Client: The target is antibiotic biosynthesis monooxygenase from Comamonadaceae.

Target sequence: MFSAAFIWEPGSYDAEFNELNAIIDAVAKASPGFIGVEEWASDDGKRRNATYYWETMDGLKALGTHPSHIEAKQKYAQWYKGYHVVISEVIESYGDSAFQHLTPNQRHASSLT

Starting minibinder: SFEIIFYLHDDGSYSLELTKDDEVSDDDAERALAALRSNAPILMAYLRRHGQKKLEFPYPSSN

Predicted complex (target, then binder):
Amino acid sequence: MFSAAFIWEPGSYDAEFNELNAIIDAVAKASPGFIGVEEWASDDGKRRNATYYWETMDGLKALGTHPSHIEAKQKYAQWYKGYHVVISEVIESYGDSAFQHLTPNQRHASSLT
Amino acid sequence: SFEIIFYLHDDGSYSLELTKDDEVSDDDAERALAALRSNAPILMAYLRRHGQKKLEFPYPSSN
């Protein structure tokens, strides 16, 4: 399982951003092996985190090469004050099941033994 | 590889057209179709604002 965390500080959004961002979200959700997306914000709303999860790198590669995502990368400075990306392979995902999270309870058994 | 084309029709309805290679599983194709259906209102709004009739979602081979 792989993840991509998109961390950004919003600037000024317009209608073009809202629609292009929605297309990019649809691209991600339509990609091979898509598991889910979670979004978090700082208490003051100045920093946002959207973390996407896939079974394999294929979905992440499809998102990164999509024409709409390339267009957004070329224009991002119109909408964002800044951004940061963290791409990770997930070693483990687990909790107490007090709530349902989008990633399954799955521990890498070889890492524990 | 596969591609989905999202069409906005003159009557305000939408449709999806799937083209896929044999190597693409039916489960992956259906998951992609479902994701685009769930985003249909926003995709239609984008197309209306840009005066466009279709939007392409290509997913080329990972190689």
């Amino acid at each position: 399982m792989f993840s991509a965390a998109f961390i950004w500080e919003p600037g000024s959004y317009d209608a073009e951003f809202n629609e292009l961002n929605a297309i990019i979200d649809a691209v991600a959700k339509a990609s091979p092996g898509f598991i889910g997306v979670e979004e978090w914000a700082s208490d003051d709303g100045k920093r946002r985190n959207a973390t996407y999860y896939w079974e394999t790198m294929d979905g992440l590669k499809a998102l990164g090469t999509h024409p709409s995502h390339i267009e957004a990368k070329q224009k991002y400075a119109q909408w964002y004050k800044g951004y940061h990306v963290v791409i990770s392979e997930v070693i483990e995902s687990y909790g107490d099941s007090a709530f349902q999270h989008l990633t399954p309870n799955q521990r890498h058994a070889s890492s524990l033994t | 590889s596969f591609e989905i084309i999202f069409y906005l029709h003159d009557d305000g309805s939408y449709s999806l057209e799937l083209t896929k290679d044999d190597e693409v599983s039916d489960d992956d194709a259906e998951r992609a179709l479902a994701a685009l259906r769930s985003n249909a209102p926003i995709l239609m709004a984008y197309l209306r604002r840009h005066g466009q009739k279709k939007l392409e979602f290509p997913y080329p081979s990972s190689n």

Consultant: Every structure here is predicted, and every effect on binding is computed from those structures rather than measured.

Client: The first candidate has Y46F, in the binder's helix. How does it do?

Consultant: It scores below the starting design. The mutation keeps the aromatic ring and removes its hydroxyl, but neither design is placed reliably on the target, so no particular contact can be blamed.

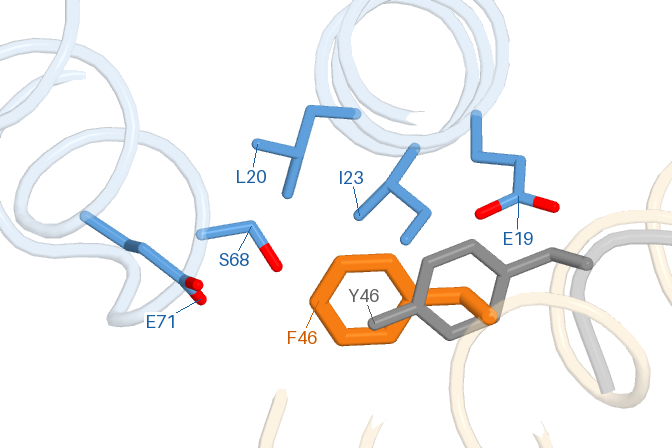
Y46F, with the old side chain in gray, the new one in orange, and target residues including E19, I23 and E71 in blue. Here and below, any dashes link polar atoms that lie close in one sampled model; the text counts only contacts that most of the models share.

Client: What about R49M, a turn further along the helix?

Consultant: By the model, it is less likely to bind than the start. Methionine is long and flexible like arginine but has no charge. How either version sits on the target is uncertain.

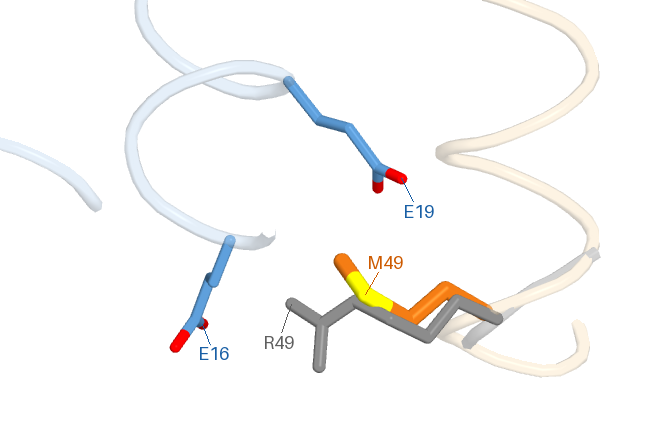
R49M beside target E16 and E19, with the old binder laid onto the new pose.

Client: And A35G, earlier in the same helix?

Consultant: That is predicted to bind more weakly than the start. Glycine tends to destabilize helices, which may be the cost, though there is no dependable pose to check the idea against.

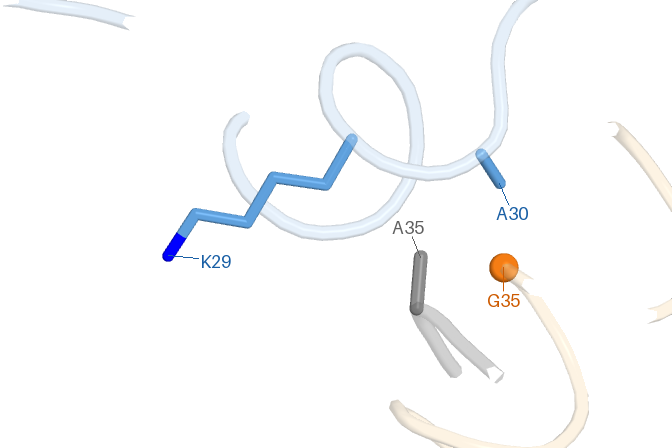
A35G with target residues K29 and A30.

Client: What happens with R31Q, also in the helix?

Consultant: It scores below the start. A positive side chain becomes shorter and neutral, and the model still cannot settle on a placement, so contacts offer no explanation.

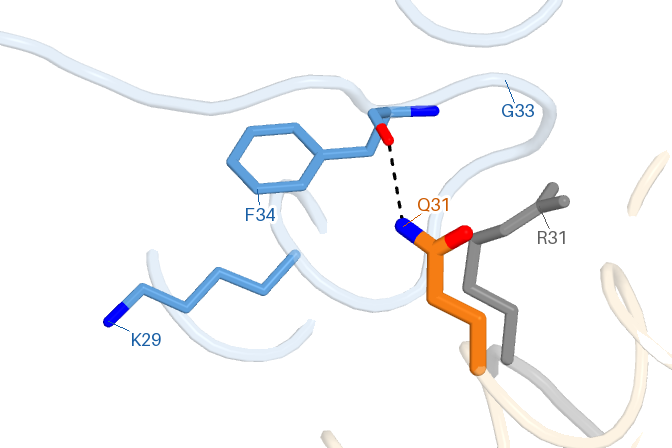
R31Q with target residues K29, G33 and F34.

Client: How does an aromatic ring do at position 49, with R49F?

Consultant: The model rates this candidate less likely to bind than the start, which remains the best design so far. Like methionine, phenylalanine removes the charge, but the pose is too uncertain to interpret.

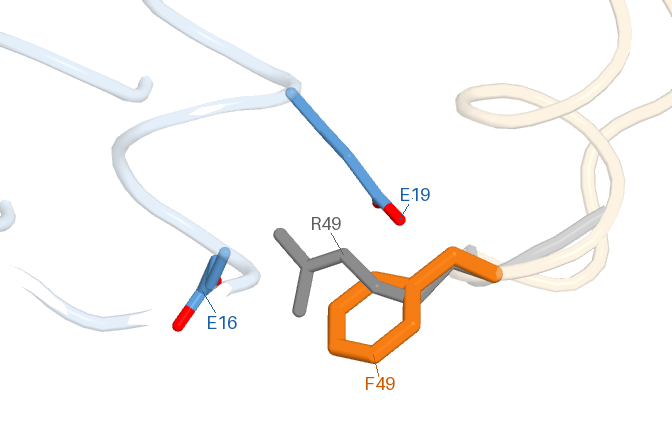
R49F beside target E16 and E19, with the old binder superimposed on the new pose.

Client: What does L43I do in the helix?

Consultant: It is predicted to bind more tightly than the start and becomes the best design so far. The binder now has a credible pose, in which I43 only grazes target I23. So light a contact hardly explains the gain. Isoleucine branches closer to the backbone than leucine and may alter how its neighbors pack.

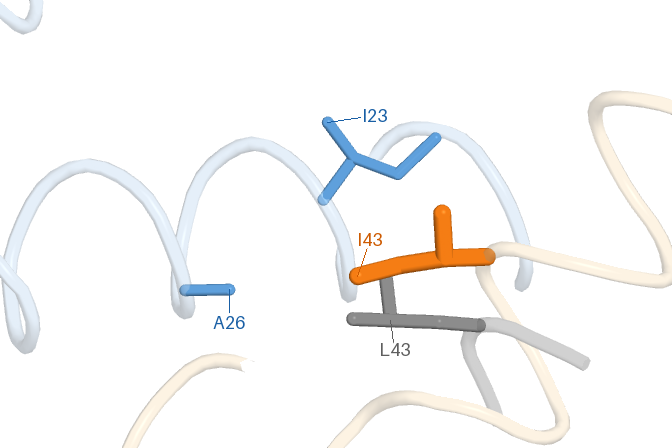
L43I with target residues I23 and A26.

Client: With L43I carried forward, what comes of R49K?

Consultant: It scores far below the best design so far. Binder R49 lies against target A15 and E19 and forms a salt bridge with E19, whereas the lysine version has no reliable placement. Positive charge alone appears insufficient, perhaps because arginine reaches further and can offer a carboxylate two hydrogen bonds at once.

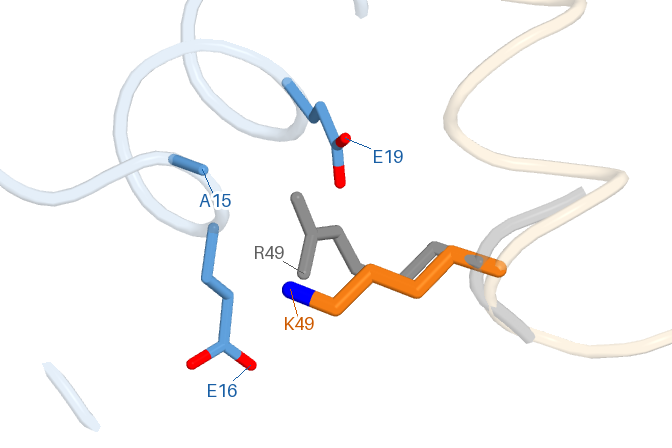
R49K with target residues A15, E16 and E19.

Client: And a smaller side chain at helix position 46, Y46V?

Consultant: Predicted binding is weaker than with L43I alone. Binder Y46 rests against target E19, L20 and I23 and hydrogen bonds to target E71. Valine keeps E19 and I23 but loses L20 and the hydrogen bond. Since Y46F also loses ground, both tyrosine's reach and its hydroxyl probably matter.

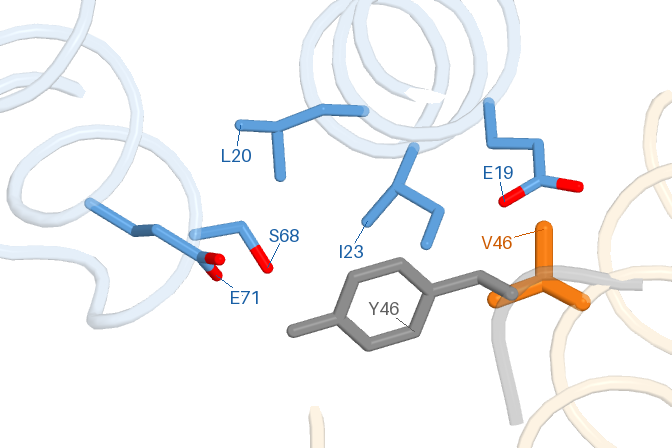
Y46V among target residues E19, L20, I23, S68 and E71.

Client: How does I42M fare, one helical turn earlier?

Consultant: It is far more likely to bind, by the model, and joins L43I in the best design so far. I42 touches target N18, E19 and A22, while M42 touches only N18 and A22. The new contacts appear elsewhere: binder R31 meets target F34 and hydrogen bonds to the backbone of target S31, and binder N39 settles against target A22. Flexible, unbranched methionine may let the whole helix seat more closely.

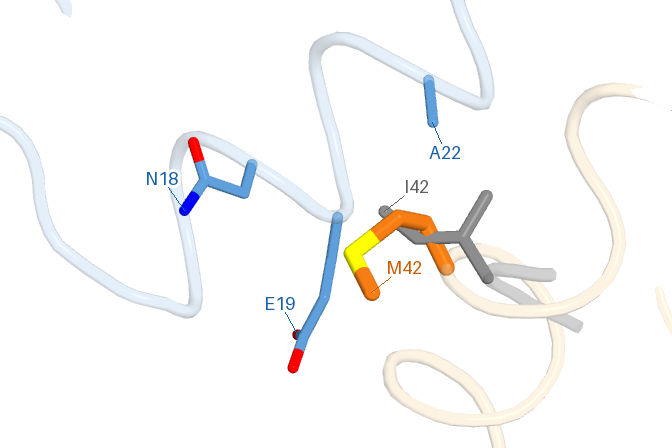
I42M with target residues N18, E19 and A22.

Client: On that background, what is the effect of R49Y?

Consultant: The candidate is predicted to bind far more weakly. In the best design so far, R49 contacts target E16 and E19 and keeps its salt bridge to E19. With tyrosine the pose becomes uncertain, suggesting that a neutral ring, even with a hydroxyl, is a poor partner for this acidic patch.

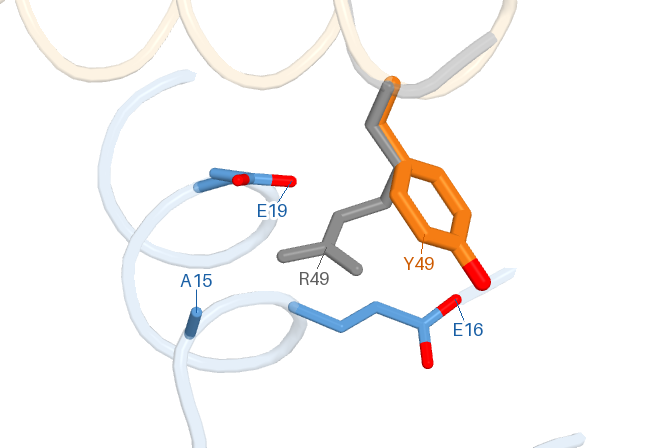
R49Y laid onto the earlier design's pose, with target A15, E16 and E19.

Client: What about P58Y, in the binder's third strand?

Consultant: That one scores below the best design so far. Proline just brushes target H66, and tyrosine, despite its size, finds no consistent contact with the target. The mutation may give up proline's backbone rigidity for nothing in return.

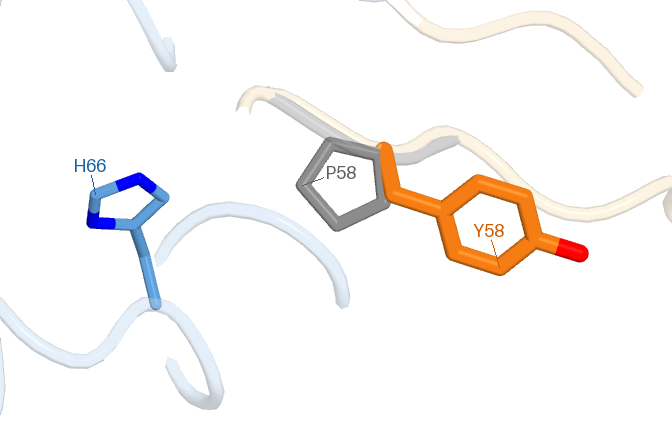
P58Y with target residue H66.

Client: Back in the helix, how does L36W turn out?

Consultant: The model makes it far less likely to bind than the best design so far. L36 sits against target A26, while tryptophan contacts target V27 instead, and the binder adopts a different pose. The likely reading is that the large ring does not fit the original arrangement.

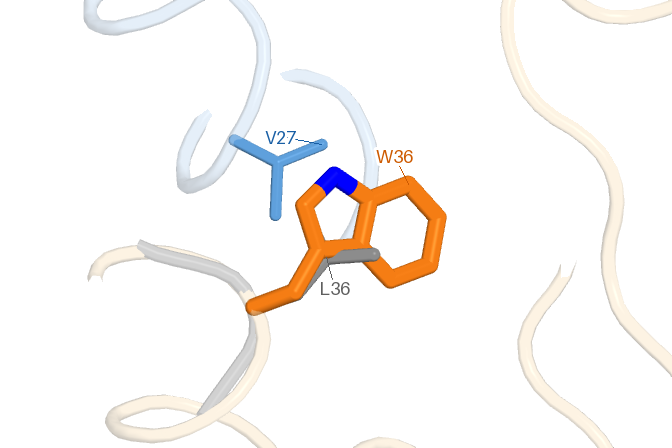
L36W beside target V27, with the old binder laid onto the new pose.

Client: What happens with an acidic side chain at helix position 49, R49E?

Consultant: Predicted binding is far weaker than for the best design so far. Binder R49 lies against target E16 and E19 and forms a salt bridge with E19, while the glutamate version has no dependable pose. Those two target glutamates would probably repel another negative charge. With methionine, phenylalanine, lysine and tyrosine also scoring below arginine, the site seems to favor both its charge and its shape.

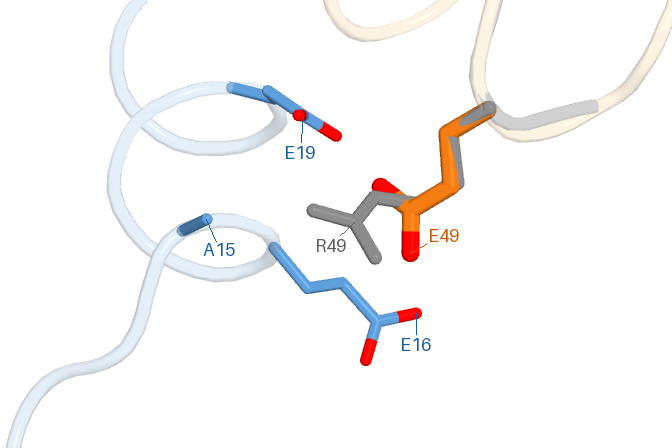
R49E laid onto the earlier design's pose, with target A15, E16 and E19.

Client: And N39W, in the middle of the helix?

Consultant: It scores far below the best design so far. Binder N39 fits against target A22 and A26 and hydrogen bonds to target D25. With tryptophan, no trustworthy pose remains. Those small alanines presumably let the helices approach closely, leaving room for a compact polar residue but little more.

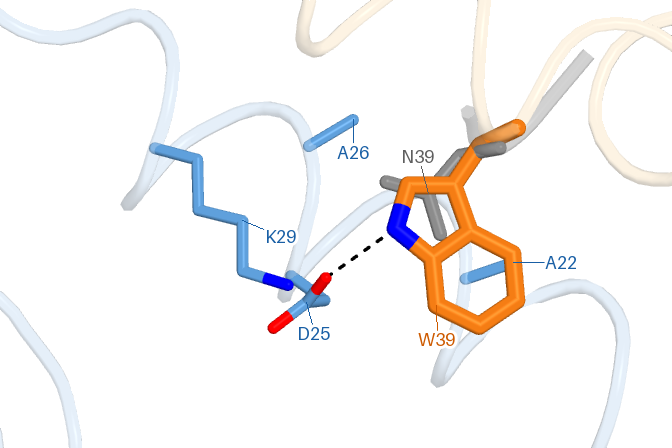
N39W with target residues A22, D25, A26 and K29.

Client: What does the model say about A32F, nearer the start of the helix?

Consultant: It predicts much weaker binding than for the best design so far. Binder A32 meets target A30, alanine against alanine, and the phenylalanine version cannot be placed with confidence. A ring in so narrow a gap probably holds the two surfaces apart.

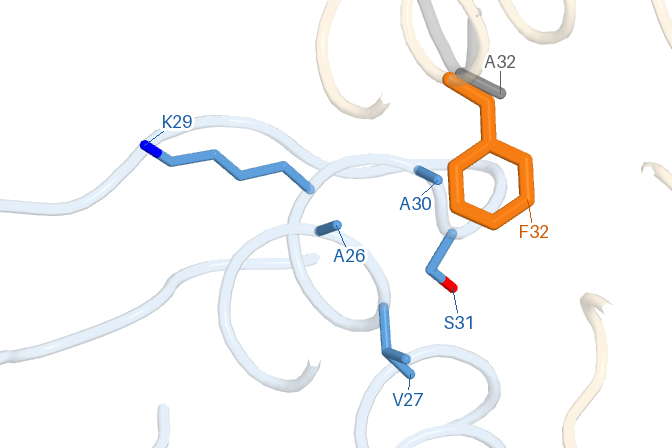
A32F laid onto the earlier design's pose, with target residues including A26, A30 and S31.

Client: How about F2M, in the binder's first strand?

Consultant: This candidate scores above the best design so far and takes its place. Both side chains contact target P32, but with methionine, binder V24 also reaches P32 and binder F57 gains a contact with target A26. A slimmer, more flexible side chain may allow the surrounding loop and sheet to move closer.

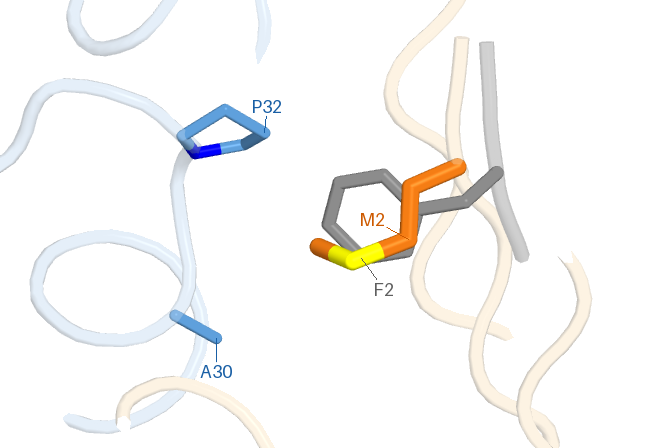
F2M with target residues A30 and P32.

Client: Keeping F2M, what happens with L55F in the third strand?

Consultant: It is predicted to bind more weakly. L55 touches target I23, and phenylalanine keeps that contact and adds target H66. However, binder F57 loses its contact with target A26, so the larger ring may gain locally while disturbing a neighbor's fit.

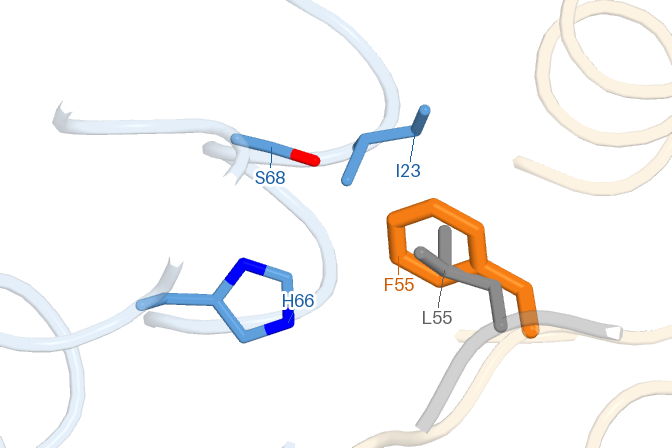
L55F with target residues I23, H66 and S68.

Client: Which design is best overall?

Consultant: The one carrying F2M, I42M and L43I. It scores far above the start, and its interface is predicted with confidence.

Final sequence: SMEIIFYLHDDGSYSLELTKDDEVSDDDAERALAALRSNAPMIMAYLRRHGQKKLEFPYPSSN

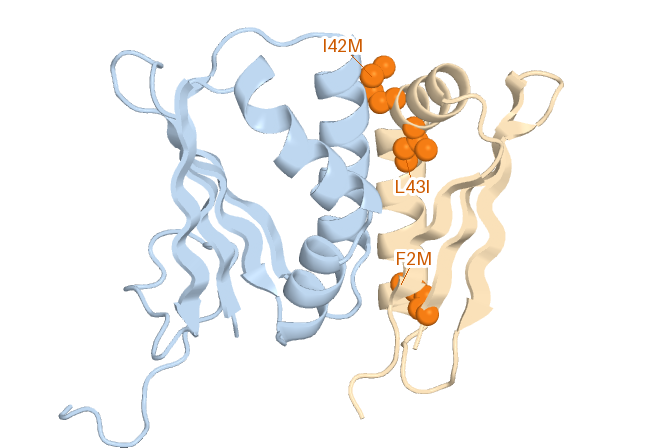
The whole final complex, with the target in pale blue, the binder in pale orange, and the side chains changed by F2M, I42M and L43I as orange spheres.

Client: So what does this target want from a binder?

Consultant: The predictions favor a binder helix lying along the target from E16 to F34. At one end, they favor arginine at binder position 49 for the salt bridge to target E19, and tyrosine at 46 to cover target L20 and I23 and hydrogen bond to E71. Nearby, methionine is preferred to isoleucine at 42 and isoleucine to leucine at 43, apparently for how they seat the helix.

Where the helix passes target A22, A26 and A30, the model favors modest side chains: alanine at 32 and 35, leucine at 36, and asparagine at 39, which also hydrogen bonds to target D25. At the other end, binder R31 rests on target F34, while binder M2, V24 and D28 gather around target P32.

The binder's third strand supplies a second surface. Its L55 and F57 make hydrophobic contact with target I23, and F57 extends to A26 and V27. Binder Y59 hydrogen bonds to the backbone of target V27, binder E56 makes a backbone hydrogen bond to target H66, and binder S62, just past the strand, hydrogen bonds to target D58. Of these, only L55 is tested by a mutation.

The predictions argue against replacing R49, even with lysine, against trimming Y46, and against glutamine at 31 or glycine at 35. They also disfavor large rings at 55 and 58, and much more strongly at 32, 36 and 39, where a close fit seems to count for more than added bulk.